The surface we are looking at is a short helical stretch and the loops beside it, on a DUF1425 domain-containing protein from an unclassified member of the candidate division Zixibacteria. The binder that covers it is a 64-residue minibinder with two helices. Every structure and every change in binding here is a computer prediction, and none comes from a lab measurement.

The target sequence: MIFITFILNSACMFTATQVKRTPIELTHPVVYKELSLKPQVGVLKTEDDIVNGLLQAKVILKNMVNWTVNCEVKVKFRDKDGFDLEDPWGWFPLTLESSELKTFTRIAPSPEAVNYTVIIQKASIDR

The starting binder: NSEEEAIEAFIEMLISILLMLKEMLQEVKKSGSDSEAKKEAIEILEDMIEFVEDLLDYIHENNQ

In silico complex, binder last:
Amino acid sequence: MIFITFILNSACMFTATQVKRTPIELTHPVVYKELSLKPQVGVLKTEDDIVNGLLQAKVILKNMVNWTVNCEVKVKFRDKDGFDLEDPWGWFPLTLESSELKTFTRIAPSPEAVNYTVIIQKASIDR
Amino acid sequence: NSEEEAIEAFIEMLISILLMLKEMLQEVKKSGSDSEAKKEAIEILEDMIEFVEDLLDYIHENNQ
């Protein structure tokens, strides 16, 4: 009971400090399937390379909080017309310890890939 | 539009509350002796976290 009242009152206090989050604009979109993950798992950088004629996505992720975060990550590649390419990899489970940086790499399934989206969701155990 | 801004501010507020609750849960879990009060505090915090996460998911689904 007291915690519920405290939360509601604190909510009024926290709404005043709106900061437009226009952080570093990434070349590729990042999509969070659950909004609660966005402040916990940051995508600091994406780097693109060409490996044997295929686009390689290098995604640098950081745990932005001081507790362990479990999530799943995938890269969805698209052709020049914006159509999604077949994803042979699916979701990759990722555990980030407090403040940890990890690099996640994926190579496009075919030479048509020119762009991609990084998609992040809750780990299957957190449903 | 002021309604959209209010909804976004509410979402940001809920996210802030969620992170605060998770931090409190970590502190309680680290605290000293295993006790009935500690178990009850953990259960309450976990229930509050679940409620806020469900509310965020509901709002997200309805503001696609």
């Amino acid at each position: 009971m007291i915690f519920i009242t405290f939360i509601l009152n604190s909510a009024c206090m926290f709404t005043a400090t709106q900061v437009k989050r226009t952080p570093i604009e990434l070349t590729h979109p990042v999509v969070y399937k659950e909004l609660s993950l966005k402040p916990q798992v940051g995508v600091l950088k994406t780097e693109d390379d060409i490996v044997n004629g295929l686009l390689q996505a290098k995604v640098i992720l950081k745990n932005m909080v001081n507790w362990t975060v479990n999530c799943e990550v995938k890269v969805k590649f698209r052709d020049k017309d914006g159509f999604d390419l077949e994803d042979p990899w699916g979701w990759f489970p990722l555990t980030l310890e407090s403040s940890e940086l990890k690099t996640f790499t994926r190579i496009a399934p075919s030479p048509e890939a020119v762009n991609y989206t990084v998609i992040i969701q809750k780990a299957s155990i957190d449903r | 539009n002021s309604e959209e801004e209010a909804i976004e501010a509410f979402i940001e507020m809920l996210i802030s509350i969620l992170l605060m609750l998770k931090e409190m849960l970590q502190e309680v879990k680290k605290s000293g002796s295993d006790s009935e009060a500690k178990k009850e505090a953990i259960e309450i915090l976990e229930d509050m976290i679940e409620f806020v996460e469900d509310l965020l998911d509901y709002i997200h689904e309805n503001n696609q």

At the outset, the binder has no reliable predicted placement on the target. Each trial makes one or more swaps in the best design so far, which we call the parent sequence. Swaps are always in the binder.

## Trial 1: position 15

Incorporating I15→Y is predicted to boost affinity. The starting design gives us no trustworthy contacts for I15, but the new tyrosine, on the first helix, lies against the target's L35, K38 and P39. A broad aromatic ring can cover a leucine, a proline and the carbon stem of a lysine together, which plausibly gives the binder an anchor. Y15 enters the parent sequence.

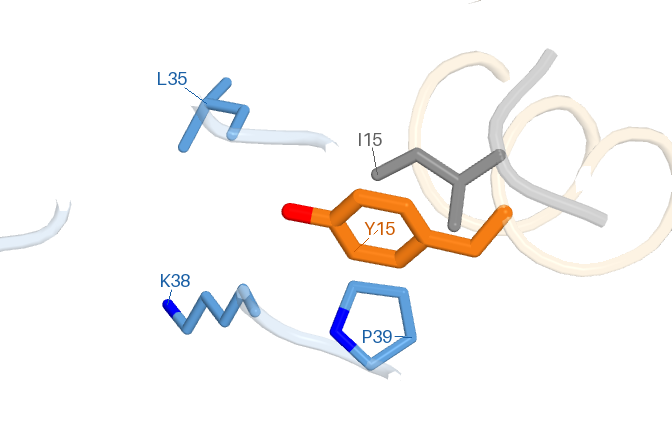
The I15→Y swap beside the target's L35, K38 and P39, with the old side chain in gray, the new one in orange and target residues in blue. These views use one predicted model apiece and draw its polar contacts as dashes; the text counts only contacts that most of the models share.

## Trial 2: position 11

If I11→K were made, binding would probably be improved, according to the model. I11, a turn away from Y15, has no lasting contact with the target, and the lysine only grazes the target's L35. The binder also moves, and its L56 loses contact with the target's S36. So light a touch does not really explain the gain. We keep K11.

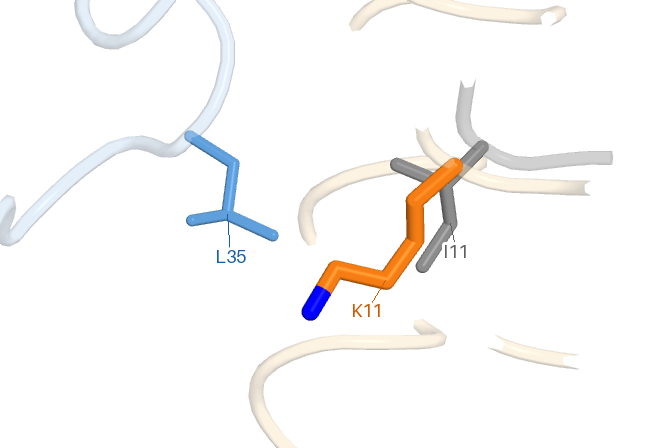
The I11→K swap with the target's L35.

## Trial 3: positions 22 and 23

We try K22→S + E23→Q, and modelled binding rises. On the first helix, K22 rests against the target's Q40 and W67, whereas the smaller serine hydrogen-bonds to Q40. Next door, E23 only brushes the target's N66 and W67, while glutamine settles against W67. A neutral amide may suit that aromatic face better than a carboxylate.

The second helix adjusts as the binder moves. Its E53 gives up a salt bridge with the target's K122, meets E34 and L35, and hydrogen-bonds to the backbone of S36. The binder's H60 loses its close fit with L35. This trial cannot divide the credit between the swaps, and both go forward.

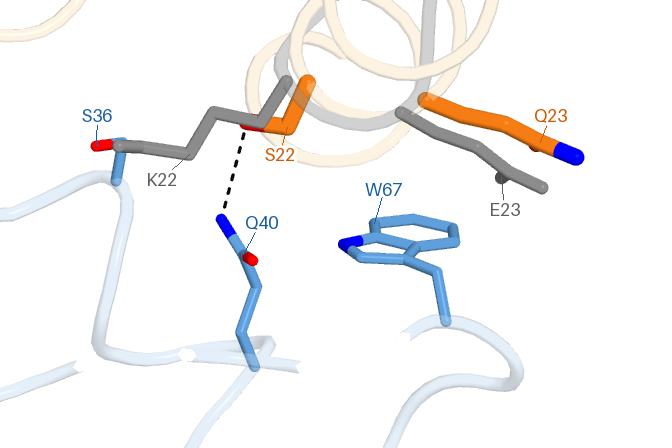
K22→S + E23→Q with the target's S36, Q40 and W67, the old binder laid onto the new pose.

## Trial 4: position 4

The E4→K mutation leaves predicted affinity about where it is. Position 4 lies near the start of the first helix, and neither side chain keeps hold of the target. That probably explains why reversing the charge matters so little, even though the binder's placement changes. The parent sequence stands.

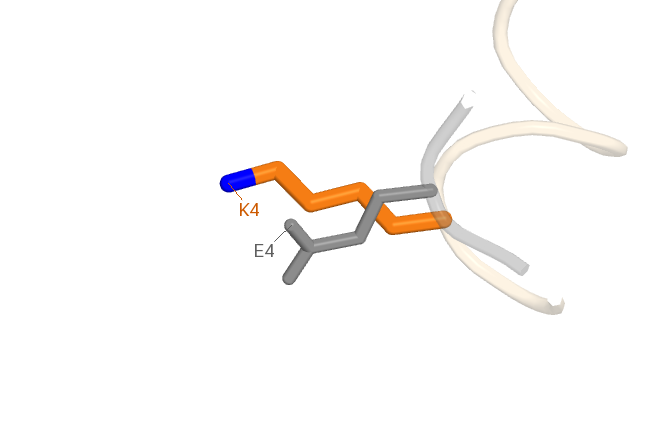
The E4→K swap, with no target residue near enough to draw.

## Trial 5: position 57

The D57→Q variant is built from the parent sequence, and it is predicted to be much the weaker binder. D57, on the second helix, makes only glancing contact with the target's L35. With glutamine there, the model can no longer place this binder reliably. The old contact is too slight to account for such a loss, and we set the variant aside.

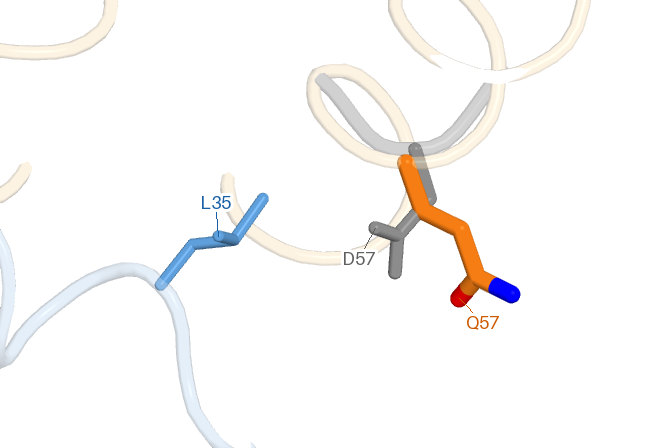
The D57→Q swap with the target's L35, the variant laid onto the earlier design's pose.

## Trial 6: position 62

Incorporating N62→Q is not expected to alter affinity appreciably. Both amides sit at the end of the second helix without engaging the target. Elsewhere the binder repositions, so that its M20 meets the target's S10 and its E53 leaves the target's L35, with no clear net benefit. N62 stays.

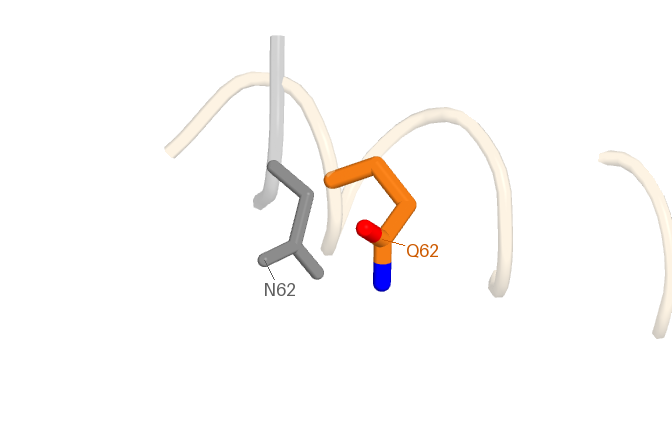
The N62→Q swap, with no target residue within drawing range.

## Trial 7: position 19

If L19→W were made, predicted binding would be severely compromised. L19, in the middle of the first helix, nestles against the target's P39 and W67. With tryptophan, no dependable binding arrangement emerges. The likely reading is that leucine already fills the space between those rings and a bulky indole cannot fit. We retain L19.

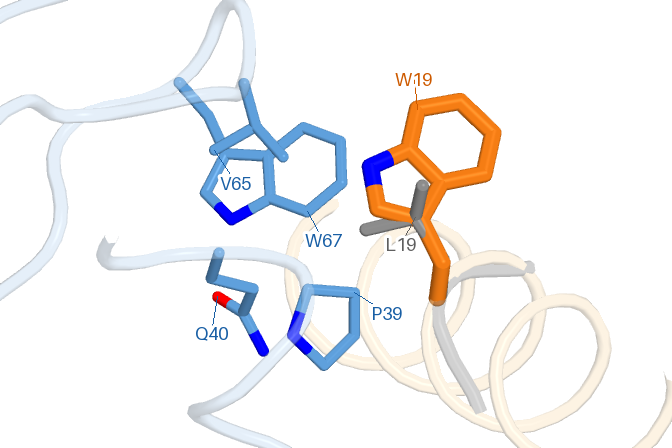
The L19→W swap with the target's P39, Q40, V65 and W67, the variant laid onto the earlier design's pose.

## Trial 8: positions 9, 12, 13 and 16

We try A9→H + E12→T + M13→H + S16→Y, and binding drops sharply in the model. Of these first-helix residues, only E12 reaches the target, just skimming V19. None of the replacements makes a stable contact, and the binder sits differently. Trading alanine and glutamate for poorer helix formers may unsettle the helix, but the contacts offer little explanation and no single swap can be blamed. None is kept.

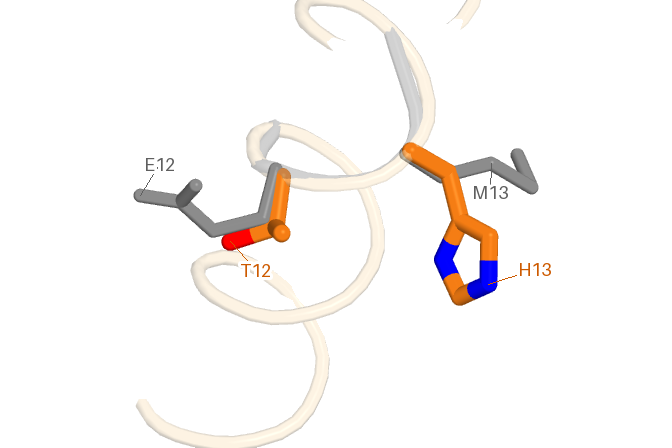
The E12→T and M13→H swaps, the old binder laid onto the new pose, with no target residue close enough to show.

## Trial 9: positions 10, 50, 55 and 57

The combined F10→L + E50→K + L55→I + D57→Q mutation boosts computed affinity for the target. Position 10 on the first helix and positions 50 and 55 on the second stay clear of the target before and after. Q57 brushes the target's L35 just as D57 does, and the binder's L56 loses its contact with L35 as the placement changes.

These contacts do not explain the gain, but notice that D57→Q, so damaging alone in trial 5, is now part of an improvement. Its effect evidently depends on the rest of the sequence. All four swaps join the parent sequence.

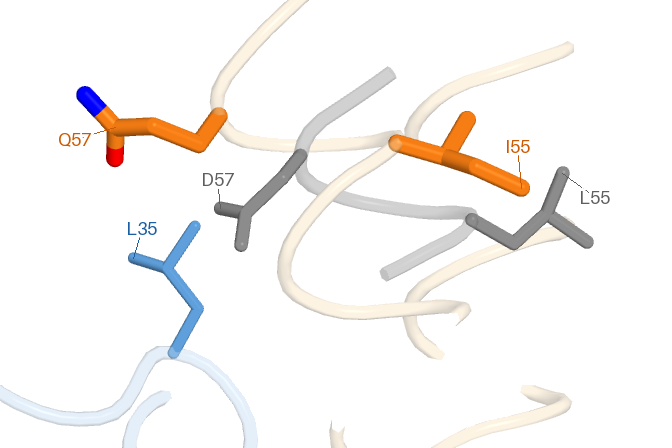
The D57→Q and L55→I swaps with the target's L35.

## Trial 10: positions 8 and 22

The E8→P + S22→T variant is, by prediction, far weaker than the parent sequence. Threonine leans against the target's Q40 and W67 but lacks serine's hydrogen bond to Q40. The binder's L19 picks up the target's V65, while its K29 loses a salt bridge to the target's D126 and its E53 leaves the target's E34.

Position 8 is off the interface either way, but proline has no backbone NH to donate and tends to disrupt a helix. Either swap could be responsible, and neither goes forward.

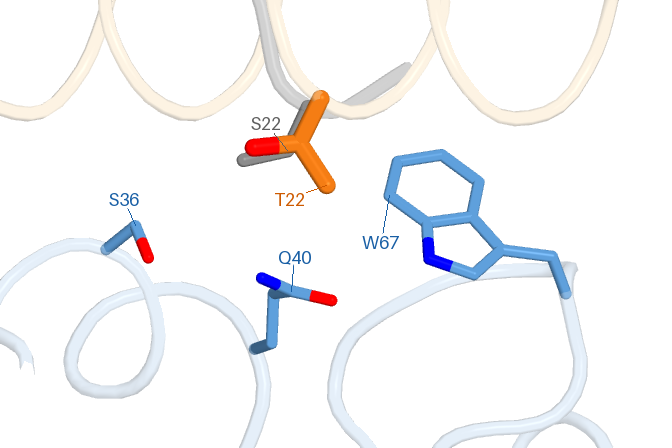
The S22→T swap with the target's S36, Q40 and W67.

## Trial 11: position 32

Incorporating G32→P should leave affinity essentially unaltered, the model says. This position is in the binder's connecting loop, where neither residue holds on to the target. The binder moves, but the loop appears to accommodate a stiffer backbone. We stay with G32.

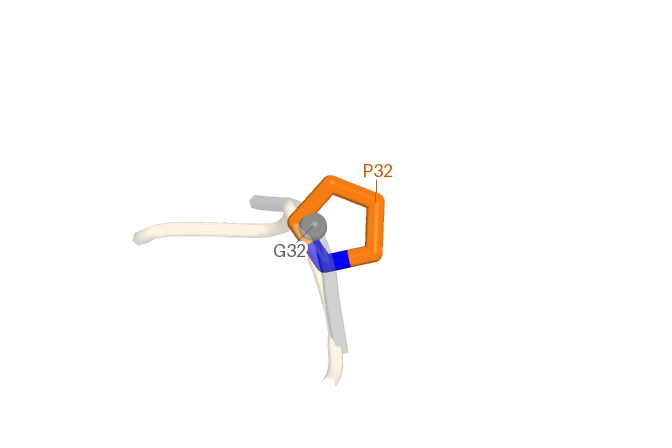
The G32→P swap, with no target residue nearby to draw.

## Trial 12: position 23

If Q23→E were made, binding would probably be badly compromised, going by the prediction. This undoes one swap from trial 3. Glutamate still lies against the target's W67, as glutamine does, though the binder's position changes. Because the side chains are nearly the same shape, charge is the likely problem: a carboxylate pressed against tryptophan gives up water and gets little in return. Q23 remains.

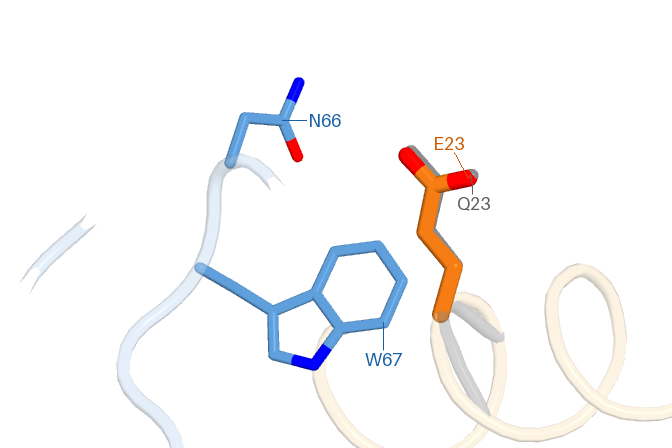
The Q23→E swap with the target's N66 and W67, the old binder laid onto the new pose.

## Trial 13: positions 1 and 24

We try N1→S + M24→Q, and modelled binding falls steeply. Neither N1, at the tip of the chain, nor M24, on the first helix, has a persistent target contact, yet the variant cannot be docked with any certainty. Methionine may help support the binder's own fold, but the interface gives no answer and the swaps are not tested separately. We discard both.

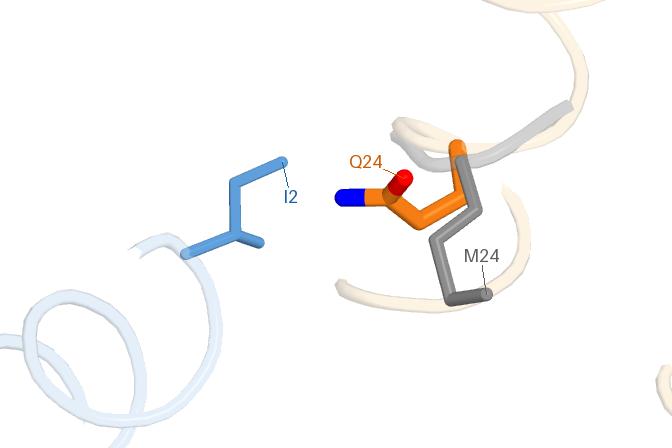
The M24→Q swap with the target's I2, the variant laid onto the earlier design's pose.

## Trial 14: position 37

The A37→G mutation spares predicted affinity for the target. The position is early in the second helix and out of contact in both versions. Glycine usually costs a helix some stability, but no such cost shows up in the binding prediction. The parent sequence is unchanged.

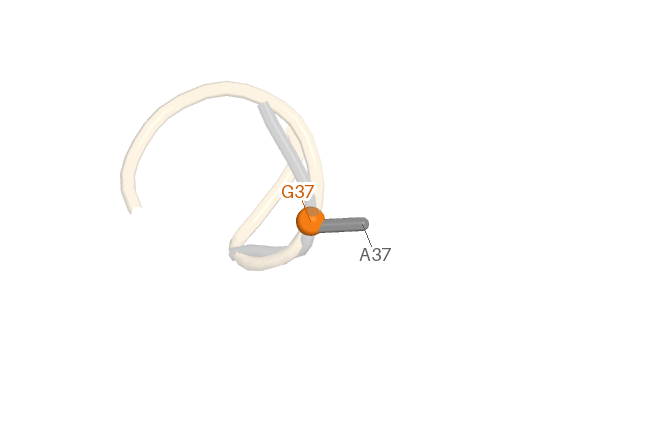
The A37→G swap, with no target residue in range.

## Trial 15: position 5

The E5→A variant is computed to be neither stronger nor weaker than the parent sequence. Neither residue engages the target from this early part of the first helix, and both suit a helix well, so there is presumably little to gain or lose. E5 stays.

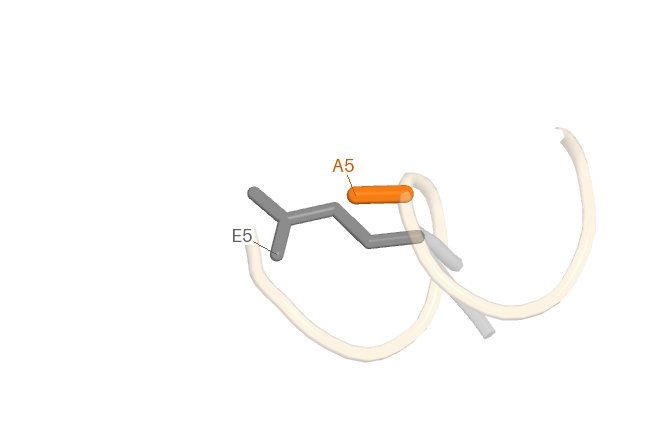
The E5→A swap, with no target residue close enough to appear.

## Trial 16: positions 20 and 23

Incorporating M20→S + Q23→W is predicted to reduce affinity greatly. In the parent sequence, M20 has no regular target contact and Q23 rests against the target's W67. The variant has no credible placement at all. Tryptophan may be too large for position 23, or serine may weaken the first helix, and we cannot tell which. Both are dropped.

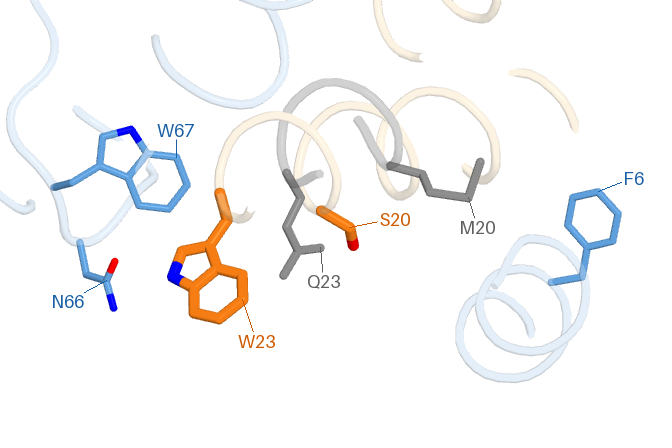
M20→S + Q23→W with the target's F6, N66 and W67.

## Trial 17: position 8

If E8→W were made, modelled binding would be more or less untouched. Like glutamate, tryptophan finds no lasting partner on the target from this spot on the first helix. A large aromatic seems to add nothing when it has no surface to cover. We keep E8.

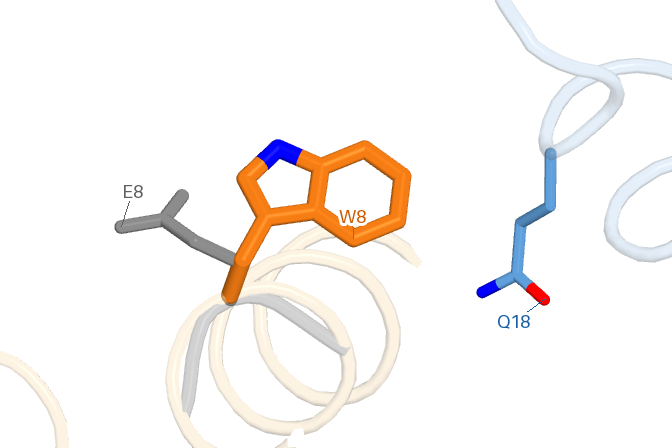
The E8→W swap with the target's Q18, the old binder laid onto the new pose.

## Trial 18: position 60

We try H60→I, and predicted binding rises. Histidine, late in the second helix, only grazes the target's L35, whereas isoleucine fits against it. As the binder resettles, its L18 and L56 close around L35 too. Replacing a polar ring with an aliphatic side chain plausibly completes a hydrophobic cluster across both helices. I60 enters the parent sequence.

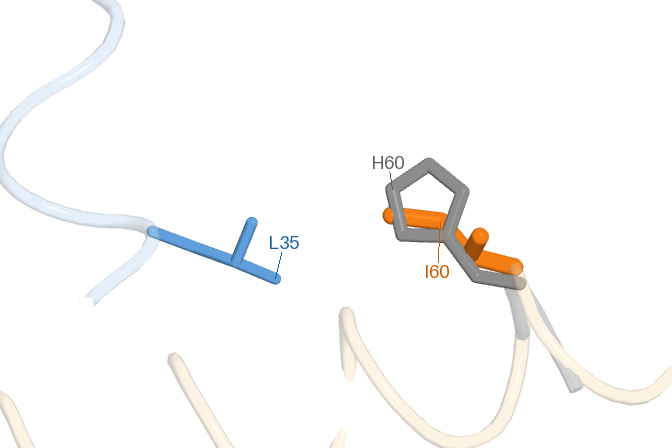
The H60→I swap with the target's L35, the old binder laid onto the new pose.

The design from trial 18 is the best overall. It carries F10→L + I11→K + I15→Y + K22→S + E23→Q + E50→K + L55→I + D57→Q + H60→I. It is predicted to bind far better than the start, and its interface is modelled with confidence.

The final binder: NSEEEAIEALKEMLYSILLMLSQMLQEVKKSGSDSEAKKEAIEILEDMIKFVEDILQYIIENNQ

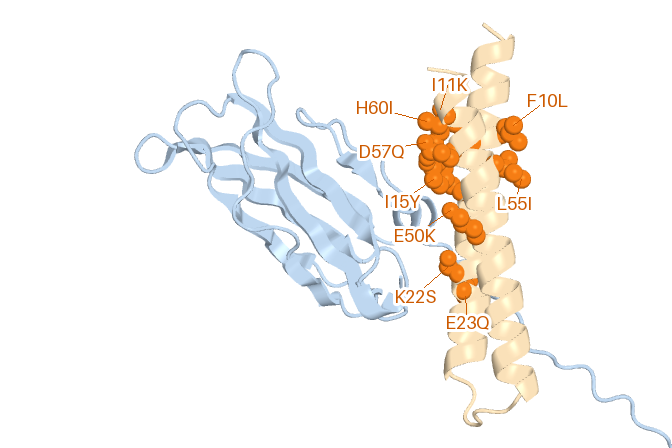
The whole final complex, with the target in pale blue, the binder in pale orange and side chains that differ from the start as orange spheres.

So what does this target want? The predictions favor a largely hydrophobic collar around its L35, formed by the binder's Y15, L18, L56, Q57 and I60. They favor an aromatic at 15, reaching across to the target's K38 and P39, and an aliphatic side chain at 60. Against the target's P39 and W67, they favor a leucine-sized residue at binder position 19, with the neutral Q23 and Q26 also covering W67.

Hydrogen bonds complete the modelled interface. The binder's S22 bonds to the target's Q40, although serine's contribution is never isolated, and the binder's E53 bonds to both the side chain and the backbone of the target's S36.

The predictions argue against tryptophan at 19 and a negative charge at 23, and they suggest caution with proline inside a helix. They show little benefit from the single swaps at 4, 5, 8, 32, 37 and 62, all off the interface. And as position 57 shows, they favor judging each swap within the sequence that will carry it.